# Editing a minibinder against inorganic pyrophosphatase

Target, inorganic pyrophosphatase: MKMIVEIPKGSSDKYEYNPITKKLELDRILLVAMHYPEKYGFIPETLAPDGDELDVICLTEKTVSPKSHGKVQYAEVRIIGVLKMTDDGEQDDKLLAIDNNETELDYIQKLEDVPEKRKKKIIHFFSHYKDLENKKVEVAGFKGKKEAEEILKKCQKLYKENSKNNNKAKI

Starting binder, 64 residues: NNMSPLERVRLYYQLYARVKNEDDKVLLIFMIRYYRRLAKQGKKEEAREQIIETVRTAQEMAAQ

Co-folded model of the target and the binder:
């Protein structure tokens, strides 16, 4: 399946593409001395309970310097798990995915195949990356592929329902 | 022209359902995300103004 990549591995800032200026614009500066441990983005054609697209953490061996190119990057991914978490009491779950084009990661087919140190680094990052922002972030841990696929299906269903409602709005 | 951020979100969802070009779909995704963020910002400001007005009205009534 496809994800849209917004934040490369190693970035200390969260960027979002602005289609009017055609530039990646700073959405939020991390106030902590931390960097994104993996590449990060979202699944198109999904709606999470917070009204945004479903977030995805995508494992990668590549660190790409953020450039203001304005170009959107796709990745073909397989879903292997989900990070269960809340942000100020709101559901903020993030899929865990593997880039199908990174053959060095082909040995990872399920959550258990991910090195424990790598999973702990992801948990630590999302547990603390907002520590200086007066937000209560709680990370419950990873769940496997089955739970991840159930969440994905729910978010795809919410998107389809929203699409039907938007099509009715001006007939 | 006089479209609100939320009305633009609805319009871009409708366009997204009809376009076939993948680059245009991606552009519409980011247009939706942009105006959705503006709509959320406007709702926070409206809520803040409503709280201020409620407090002011209560203070005026208590002064009578």
């Amino acid at each position: 399946m496809k994800m849209i990549v917004e934040i490369p591995k190693g970035s200390s800032d969260k960027y979002e593409y602005n289609p009017i200026t055609k530039k990646l614009e700073l959405d939020r500066i991390l106030l902590v001395a931390m960097h994104y441990p993996e590449k990060y983005g979202f699944i198109p054609e999904t709606l999470a309970p917070d009204g945004d697209e479903l977030d995805v953490i995508c494992l990668t061996e590549k660190t790409v310097s953020p450039k203001s190119h304005g170009k959107v990057q796709y990745a073909e991914v397989r879903i292997i798990g989900v990070l269960k978490m809340t942000d100020d009491g709101e559901q903020d779950d993030k899929l865990l995915a593997i880039d199908n084009n990174e053959t060095e990661l082909d040995y990872i087919q399920k959550l258990e195949d991910v090195p424990e140190k790598r999973k702990k680094k992801i948990i630590h990052f999302f547990s603390h990356y907002k520590d200086l922002e007066n937000k209560k972030v709680e990370v419950a841990g990873f769940k496997g592929k089955k739970e991840a696929e159930e969440i994905l299906k729910k978010c795809q269903k919410l998107y389809k329902e929203n699409s039907k409602n938007n099509n009715k709005a001006k007939i | 022209n006089n479209m609100s951020p939320l009305e633009r979100v609805r319009l871009y969802y409708q366009l997204y359902a009809r376009v076939k070009n993948e680059d245009d779909k991606v552009l519409l995704i980011f247009m939706i995300r942009y105006y959705r963020r503006l709509a959320k910002q406007g709702k926070k400001e409206e809520a803040r103004e409503q709280i201020i007005e409620t407090v002011r009205t209560a203070q005026e009534m208590a002064a009578q």

The binder's second helix lies across target strands and loops, where Ile4, Phe42 and Val72 form a hydrophobic patch beside the acidic Glu6, Glu16, Asp52 and Glu53. Its first helix meets a target helix carrying Tyr159 and Asn166. All structures and outcomes here are computed predictions, untested by experiment.

Each design makes one edit to the current lead, the best design so far, which is initially the starting binder.

## Ala17 to Pro

Binder Ala17, in the first helix, only grazes target Asn167. With proline, the design ranks about the same. Pro17 makes no lasting contact, so there seems to be little at stake, although proline often strains helices.

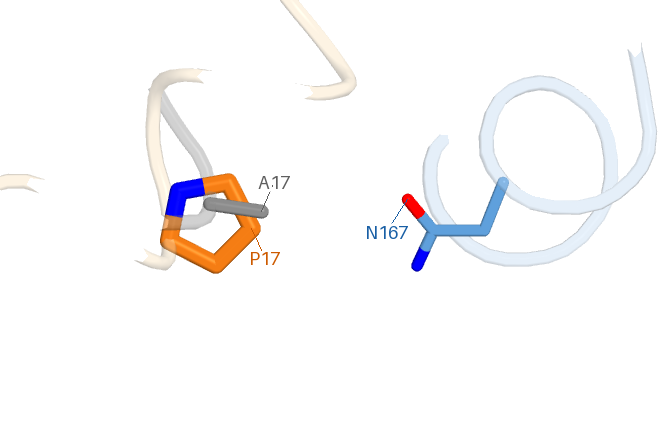
Ala17 to Pro near target Asn167, with the old side chain gray, the new one orange and target residues blue. In every panel, a dashed line is a polar contact in that particular model; the discussion ignores those that don't recur across predictions.

## Arg33 to Asn

In the second helix, binder Arg33 forms salt bridges with target Glu6, Glu16 and Glu53 and rests against Phe42. Asparagine brings a large predicted loss, and the binder can no longer be placed reliably. A short, neutral amide probably cannot replace arginine's reach or charge among these carboxylates.

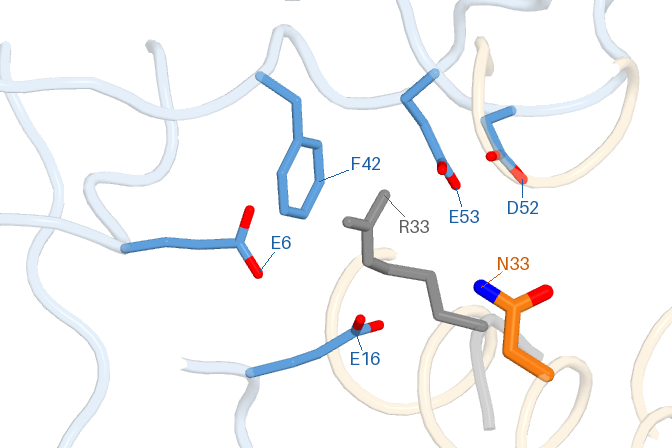
Arg33 to Asn, overlaid on the earlier pose, with target Glu6, Glu16, Phe42 and Glu53.

## Phe30 to Val

Binder Phe30, one turn away, nestles among target Ile4, Tyr17, Pro19, Phe42 and Val72. The valine design is predicted to bind far worse. Its placement is uncertain, but valine, though hydrophobic, is likely too small to fill the ring's space.

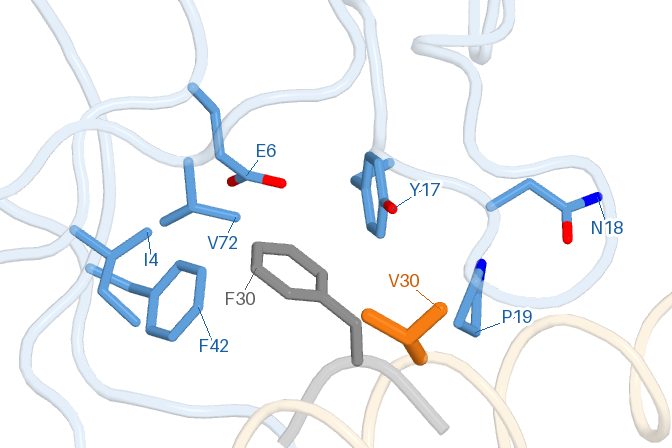
Phe30 to Val, overlaid on the earlier pose, with target Ile4, Tyr17, Pro19, Phe42 and Val72.

## Phe30 to Tyr

This edit adds a hydroxyl to the same binder ring in the hydrophobic patch. Predicted binding is essentially unchanged. Tyr30 retains the ring's contacts and hydrogen-bonds to target Glu6, while binder Met31 reaches target Ile20. Together with valine, this suggests that aromatic bulk matters more than the added bond.

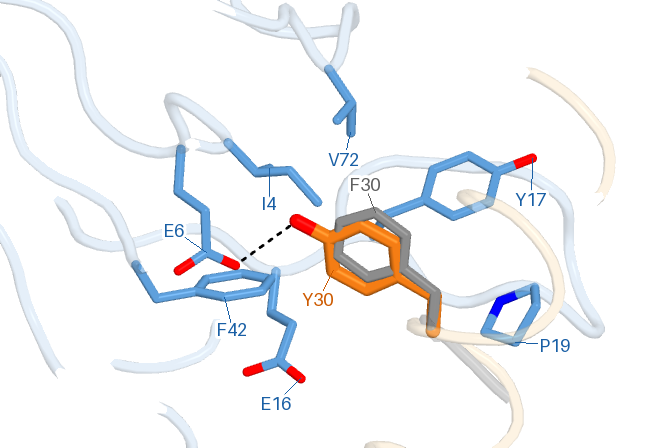
Phe30 to Tyr among target Ile4, Glu6, Tyr17, Phe42 and Val72.

## Leu6 to Ala

Binder Leu6, early in the first helix, has no persistent target partner. Trimming it to alanine leaves the rank about level. Alanine also stays clear of the target, so the larger side chain seems dispensable in this pose.

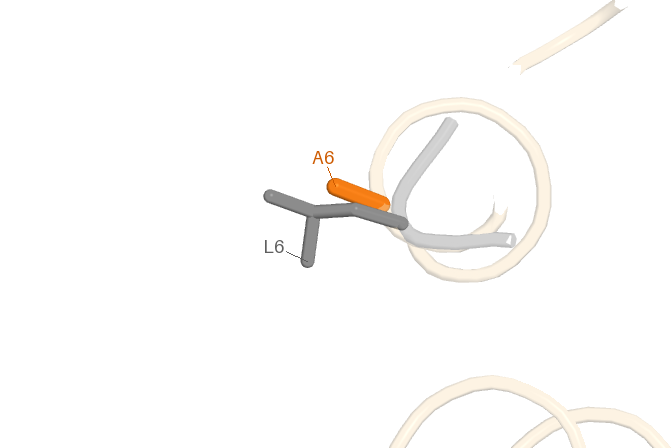
Leu6 to Ala, with no target residue close enough to show.

## Leu27 to Gln

Binder Leu27, in the second helix, leans on target Pro19. The glutamine design is predicted to bind about equally well. Gln27 still touches Pro19 and hydrogen-bonds to its backbone, while binder Arg33 loses its salt bridge to target Glu16. These changes may cancel.

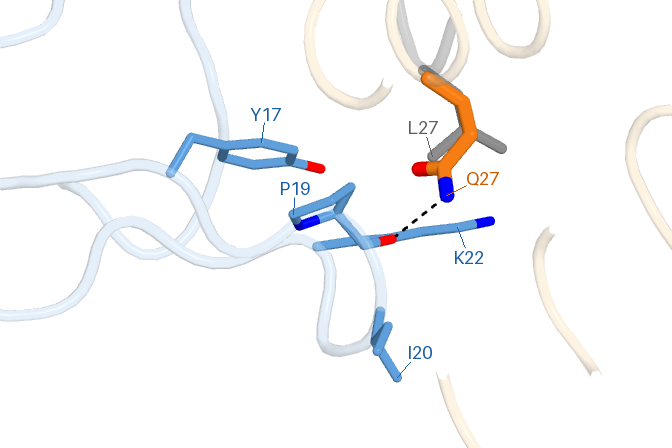
Leu27 to Gln beside target Tyr17, Pro19 and Ile20.

## Ala17 to Tyr

A large ring replaces the binder methyl group that brushes target Asn167. The design ranks lower, and no dependable binding pose emerges. Since the compact alanine and proline both fit, tyrosine may crowd the target helix.

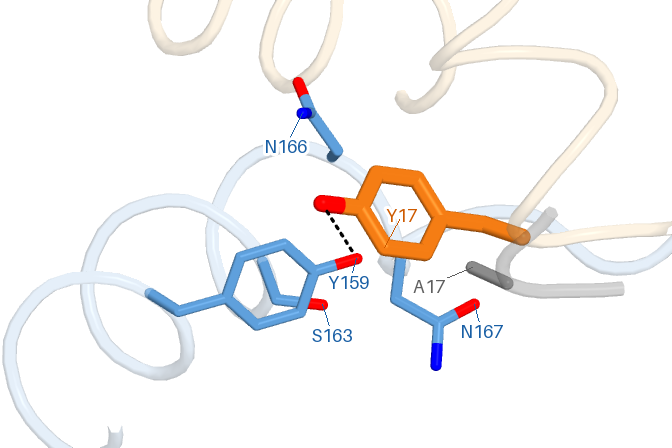
Ala17 to Tyr near target Tyr159, Ser163, Asn166 and Asn167.

## Tyr13 to Asn

Binder Tyr13, in the first helix, lies against target Tyr159 and Asn166. Asparagine makes no clear difference to predicted binding. Asn13 keeps only the Asn166 contact, suggesting that the ring contributes little in this pose.

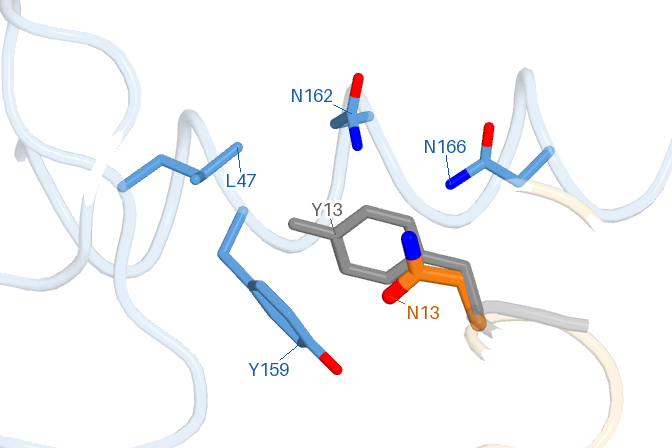
Tyr13 to Asn near target Tyr159, Asn162 and Asn166.

## Tyr35 to His

Binder Tyr35, in the second helix, just skims target Ile20. The histidine design ranks alongside the current lead. His35 has no regular partner on the target, consistent with a peripheral position.

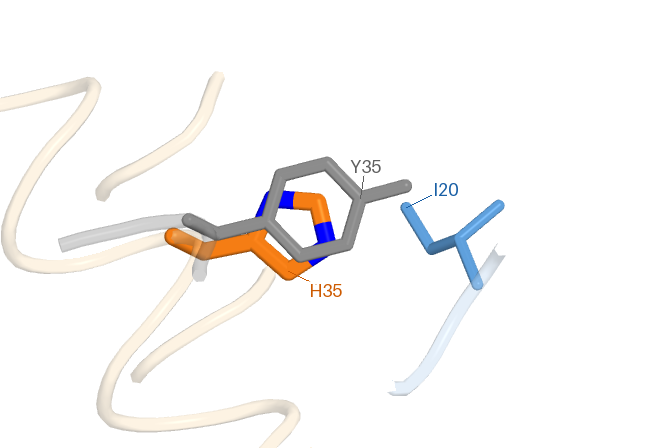
Tyr35 to His near target Ile20.

## Ile29 to Gln

Binder Ile29, in the second helix, covers target Ile4 and Phe42. With glutamine, the design ranks far lower and has no well-defined pose. Burying a polar amide against these hydrophobic side chains probably costs hydrogen bonds to water without replacing them.

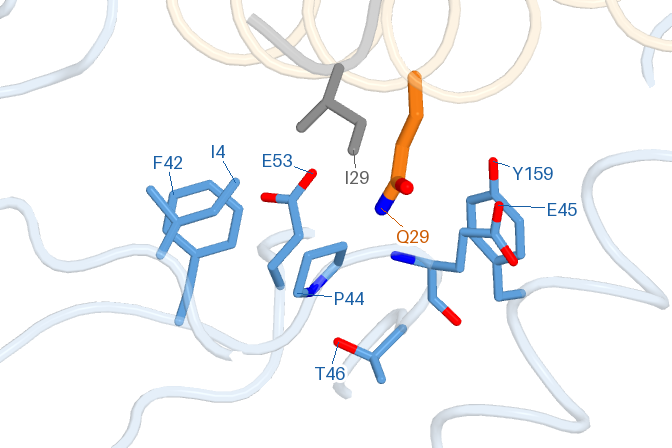
Ile29 to Gln near target Ile4, Phe42 and Pro44.

## Glu22 to Asp

Binder Glu22, at the start of the second helix, pairs with target Lys2. Shortening it to aspartate produces no clear predicted gain or loss. The salt bridge survives, so either acid seems adequate. The starting binder is still the current lead.

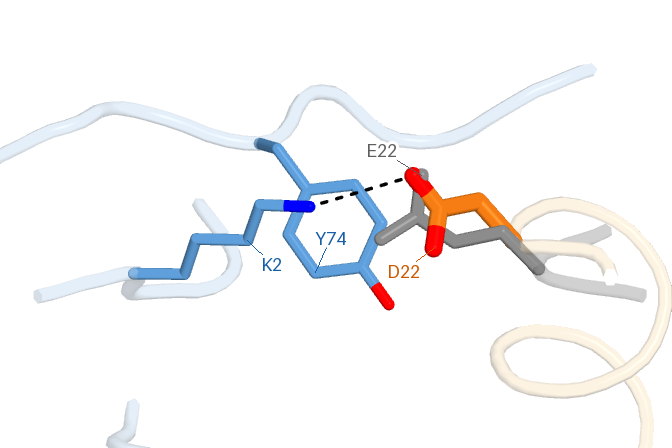
Glu22 to Asp beside target Lys2 and Tyr74.

## Pro5 to Asp

Binder Pro5, near the beginning of the first helix, makes no sustained target contact. Aspartate gives a large predicted gain, and this design becomes the current lead.

Asp5 does not engage the target either, but the pose shifts. Binder Leu27 moves from target Pro19 to Tyr17 and Leu24, and binder Phe30 gains target Tyr15. Binder Glu22 and Ile29 lose target Lys2 and Ile4, respectively. Aspartate can stabilize a helix's amino end, so the effect may be indirect; the contacts do not establish a cause.

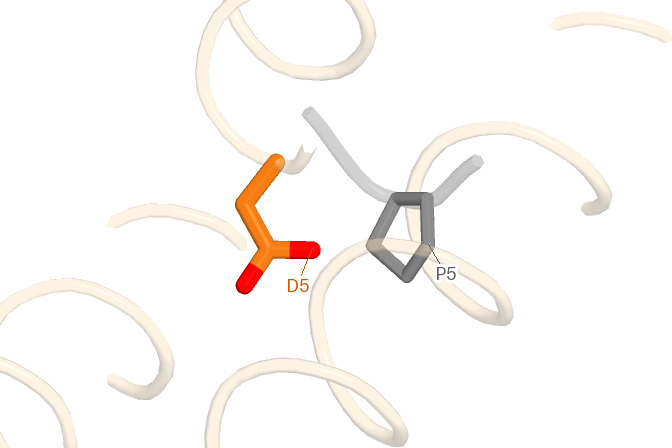
Pro5 to Asp, with the old binder overlaid on the new pose and no target residue close enough to show.

## Val26 to Trp

Binder Val26, in the second helix, touches target Val72 and Tyr74. The tryptophan design ranks about the same and is not carried forward. Trp26 additionally reaches target Ile4 and Pro44, while binder Glu22 and Lys25 form salt bridges with target Lys2 and Glu45, respectively. There appears to be room here, but extra contacts need not improve predicted binding.

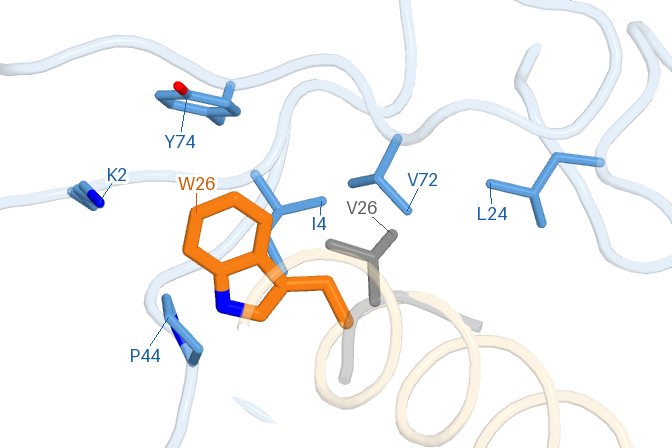
Val26 to Trp among target Ile4, Pro44, Val72 and Tyr74.

## Tyr13 to Glu

In the current lead, binder Tyr13 rests on target Tyr159 and Ser163. The glutamate design is predicted to bind far worse. Glu13 hydrogen-bonds to target Asn162 and Asn166, but the pose moves and binder Leu27 leaves target Tyr17 and Leu24. Because asparagine is tolerated in the starting binder, the problem may be the negative charge, or the ring may matter more in the current lead's pose.

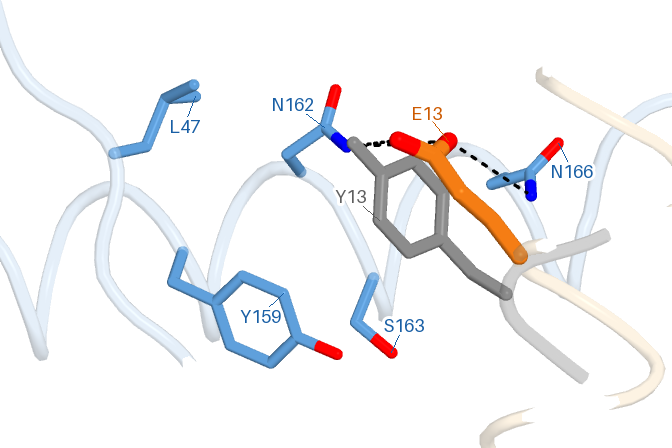
Tyr13 to Glu near target Tyr159, Asn162, Ser163 and Asn166.

## Arg10 to Ala

Binder Arg10, in the first helix, contacts target Asn166. The alanine design ranks higher and becomes the current lead, retaining Asp5. Ala10 still touches Asn166, although binder Arg36 loses a hydrogen bond to the backbone of target Gly51. Removing a flexible, positive side chain near the target's lysine-rich tail may account for the predicted gain.

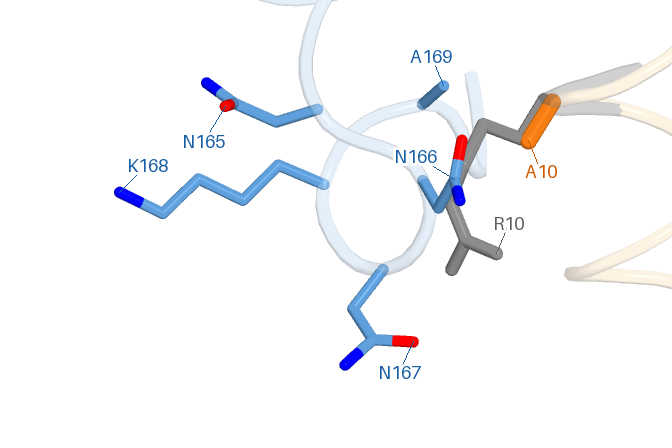
Arg10 to Ala near target Asn166, Lys168 and Ala169.

## Leu6 to Asp

Binder Leu6 now lightly brushes target Asn167 and Lys170. Aspartate brings a predicted loss. Asp6 forms no stable contact, even with the nearby lysine. Given the earlier tolerance of alanine, either charge is unwelcome here or leucine has become more useful in this pose.

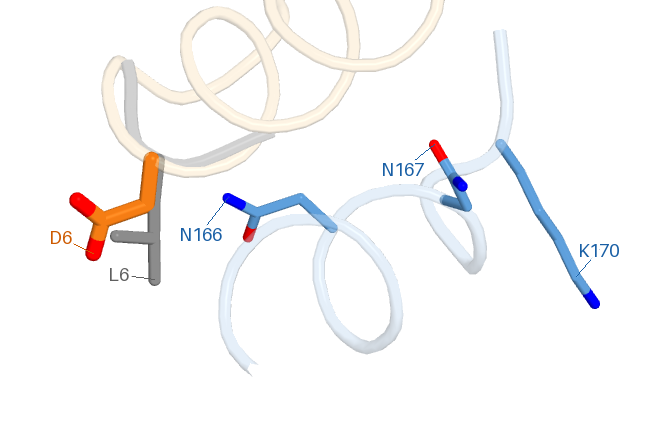
Leu6 to Asp near target Asn166, Asn167 and Lys170.

## Leu6 to Glu

A longer acid replaces the same binder leucine beside target Asn167 and Lys170. This design also ranks lower. The new glutamate finds no steady partner; binder Arg36 regains its bond to target Gly51, while binder Tyr13 loses one to target Asn162. The contacts do not clearly explain why both acids are disfavored.

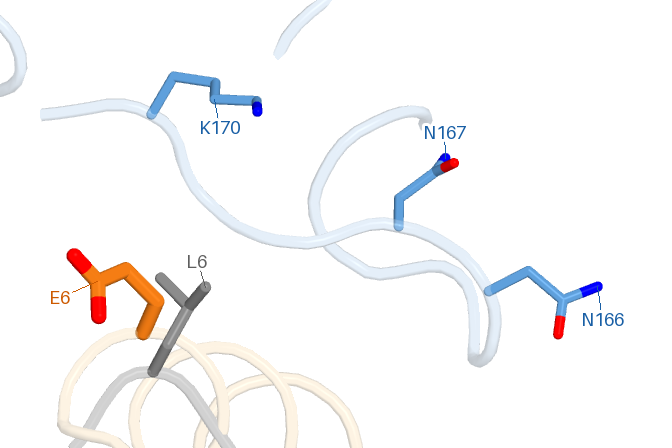
Leu6 to Glu near target Asn166, Asn167 and Lys170.

## Lys40 to Asn

Binder Lys40, late in the second helix, forms a salt bridge with target Asp52 and a hydrogen bond to the backbone of target Asp50. With asparagine, the design is predicted to bind worse. Both interactions disappear, as does the bond from binder Tyr13 to target Asn162. Asparagine probably lacks the length and charge to hold this acidic loop.

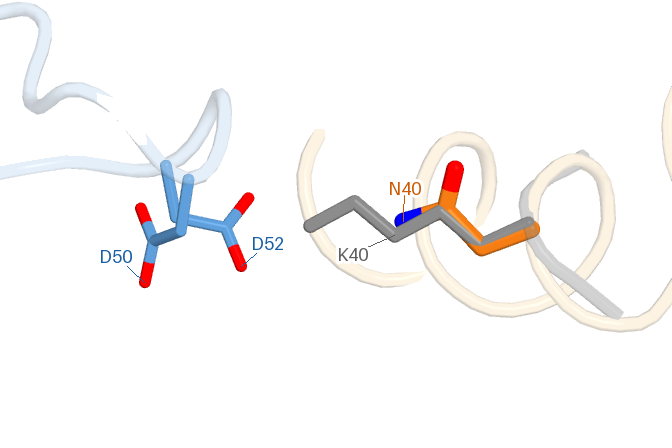
Lys40 to Asn near target Asp50 and Asp52.

## What this target wants from a binder

The best design combines Pro5 to Asp with Arg10 to Ala. It is predicted to bind far better than the starting binder, and its interface is modelled with confidence.

Final sequence: NNMSDLERVALYYQLYARVKNEDDKVLLIFMIRYYRRLAKQGKKEEAREQIIETVRTAQEMAAQ

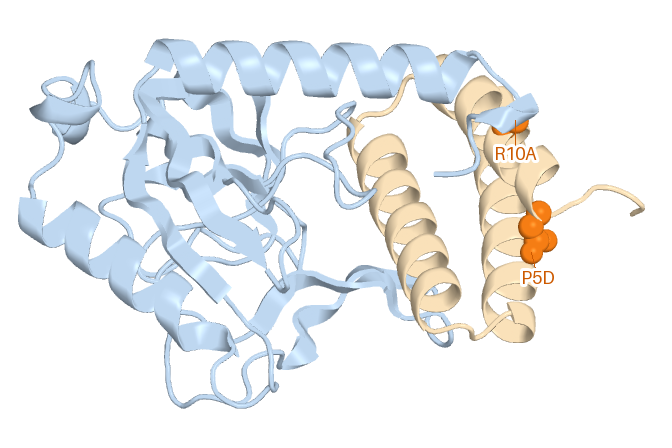
The final complex, with the target pale blue, the binder pale orange and the edited binder residues Asp5 and Ala10 as orange spheres.

The predictions favor a second helix that matches both the hydrophobic and the acidic parts of the site. Binder position 29 suits a hydrophobic side chain against target Phe42, and position 30 an aromatic ring, phenylalanine or tyrosine, against target Ile4, Phe42 and Val72. Long, positive side chains suit the acidic region: binder Arg33 pairs with target Glu6 and Glu53, and binder Lys40 with target Asp52. Binder Arg36 and Arg37 also form salt bridges, though no edit tests them.

On the binder's first helix, the predictions favor aspartate at 5, alanine at 10 and keeping Tyr13 against target Tyr159. Binder positions 22, 26, 27 and 35 accept the substitutions tried without clear benefit. The edits to avoid, by these predictions, are a polar side chain at 29, a small one at 30, a short neutral one at 33 or 40, a bulky ring at 17, and an acid at 6 or 13.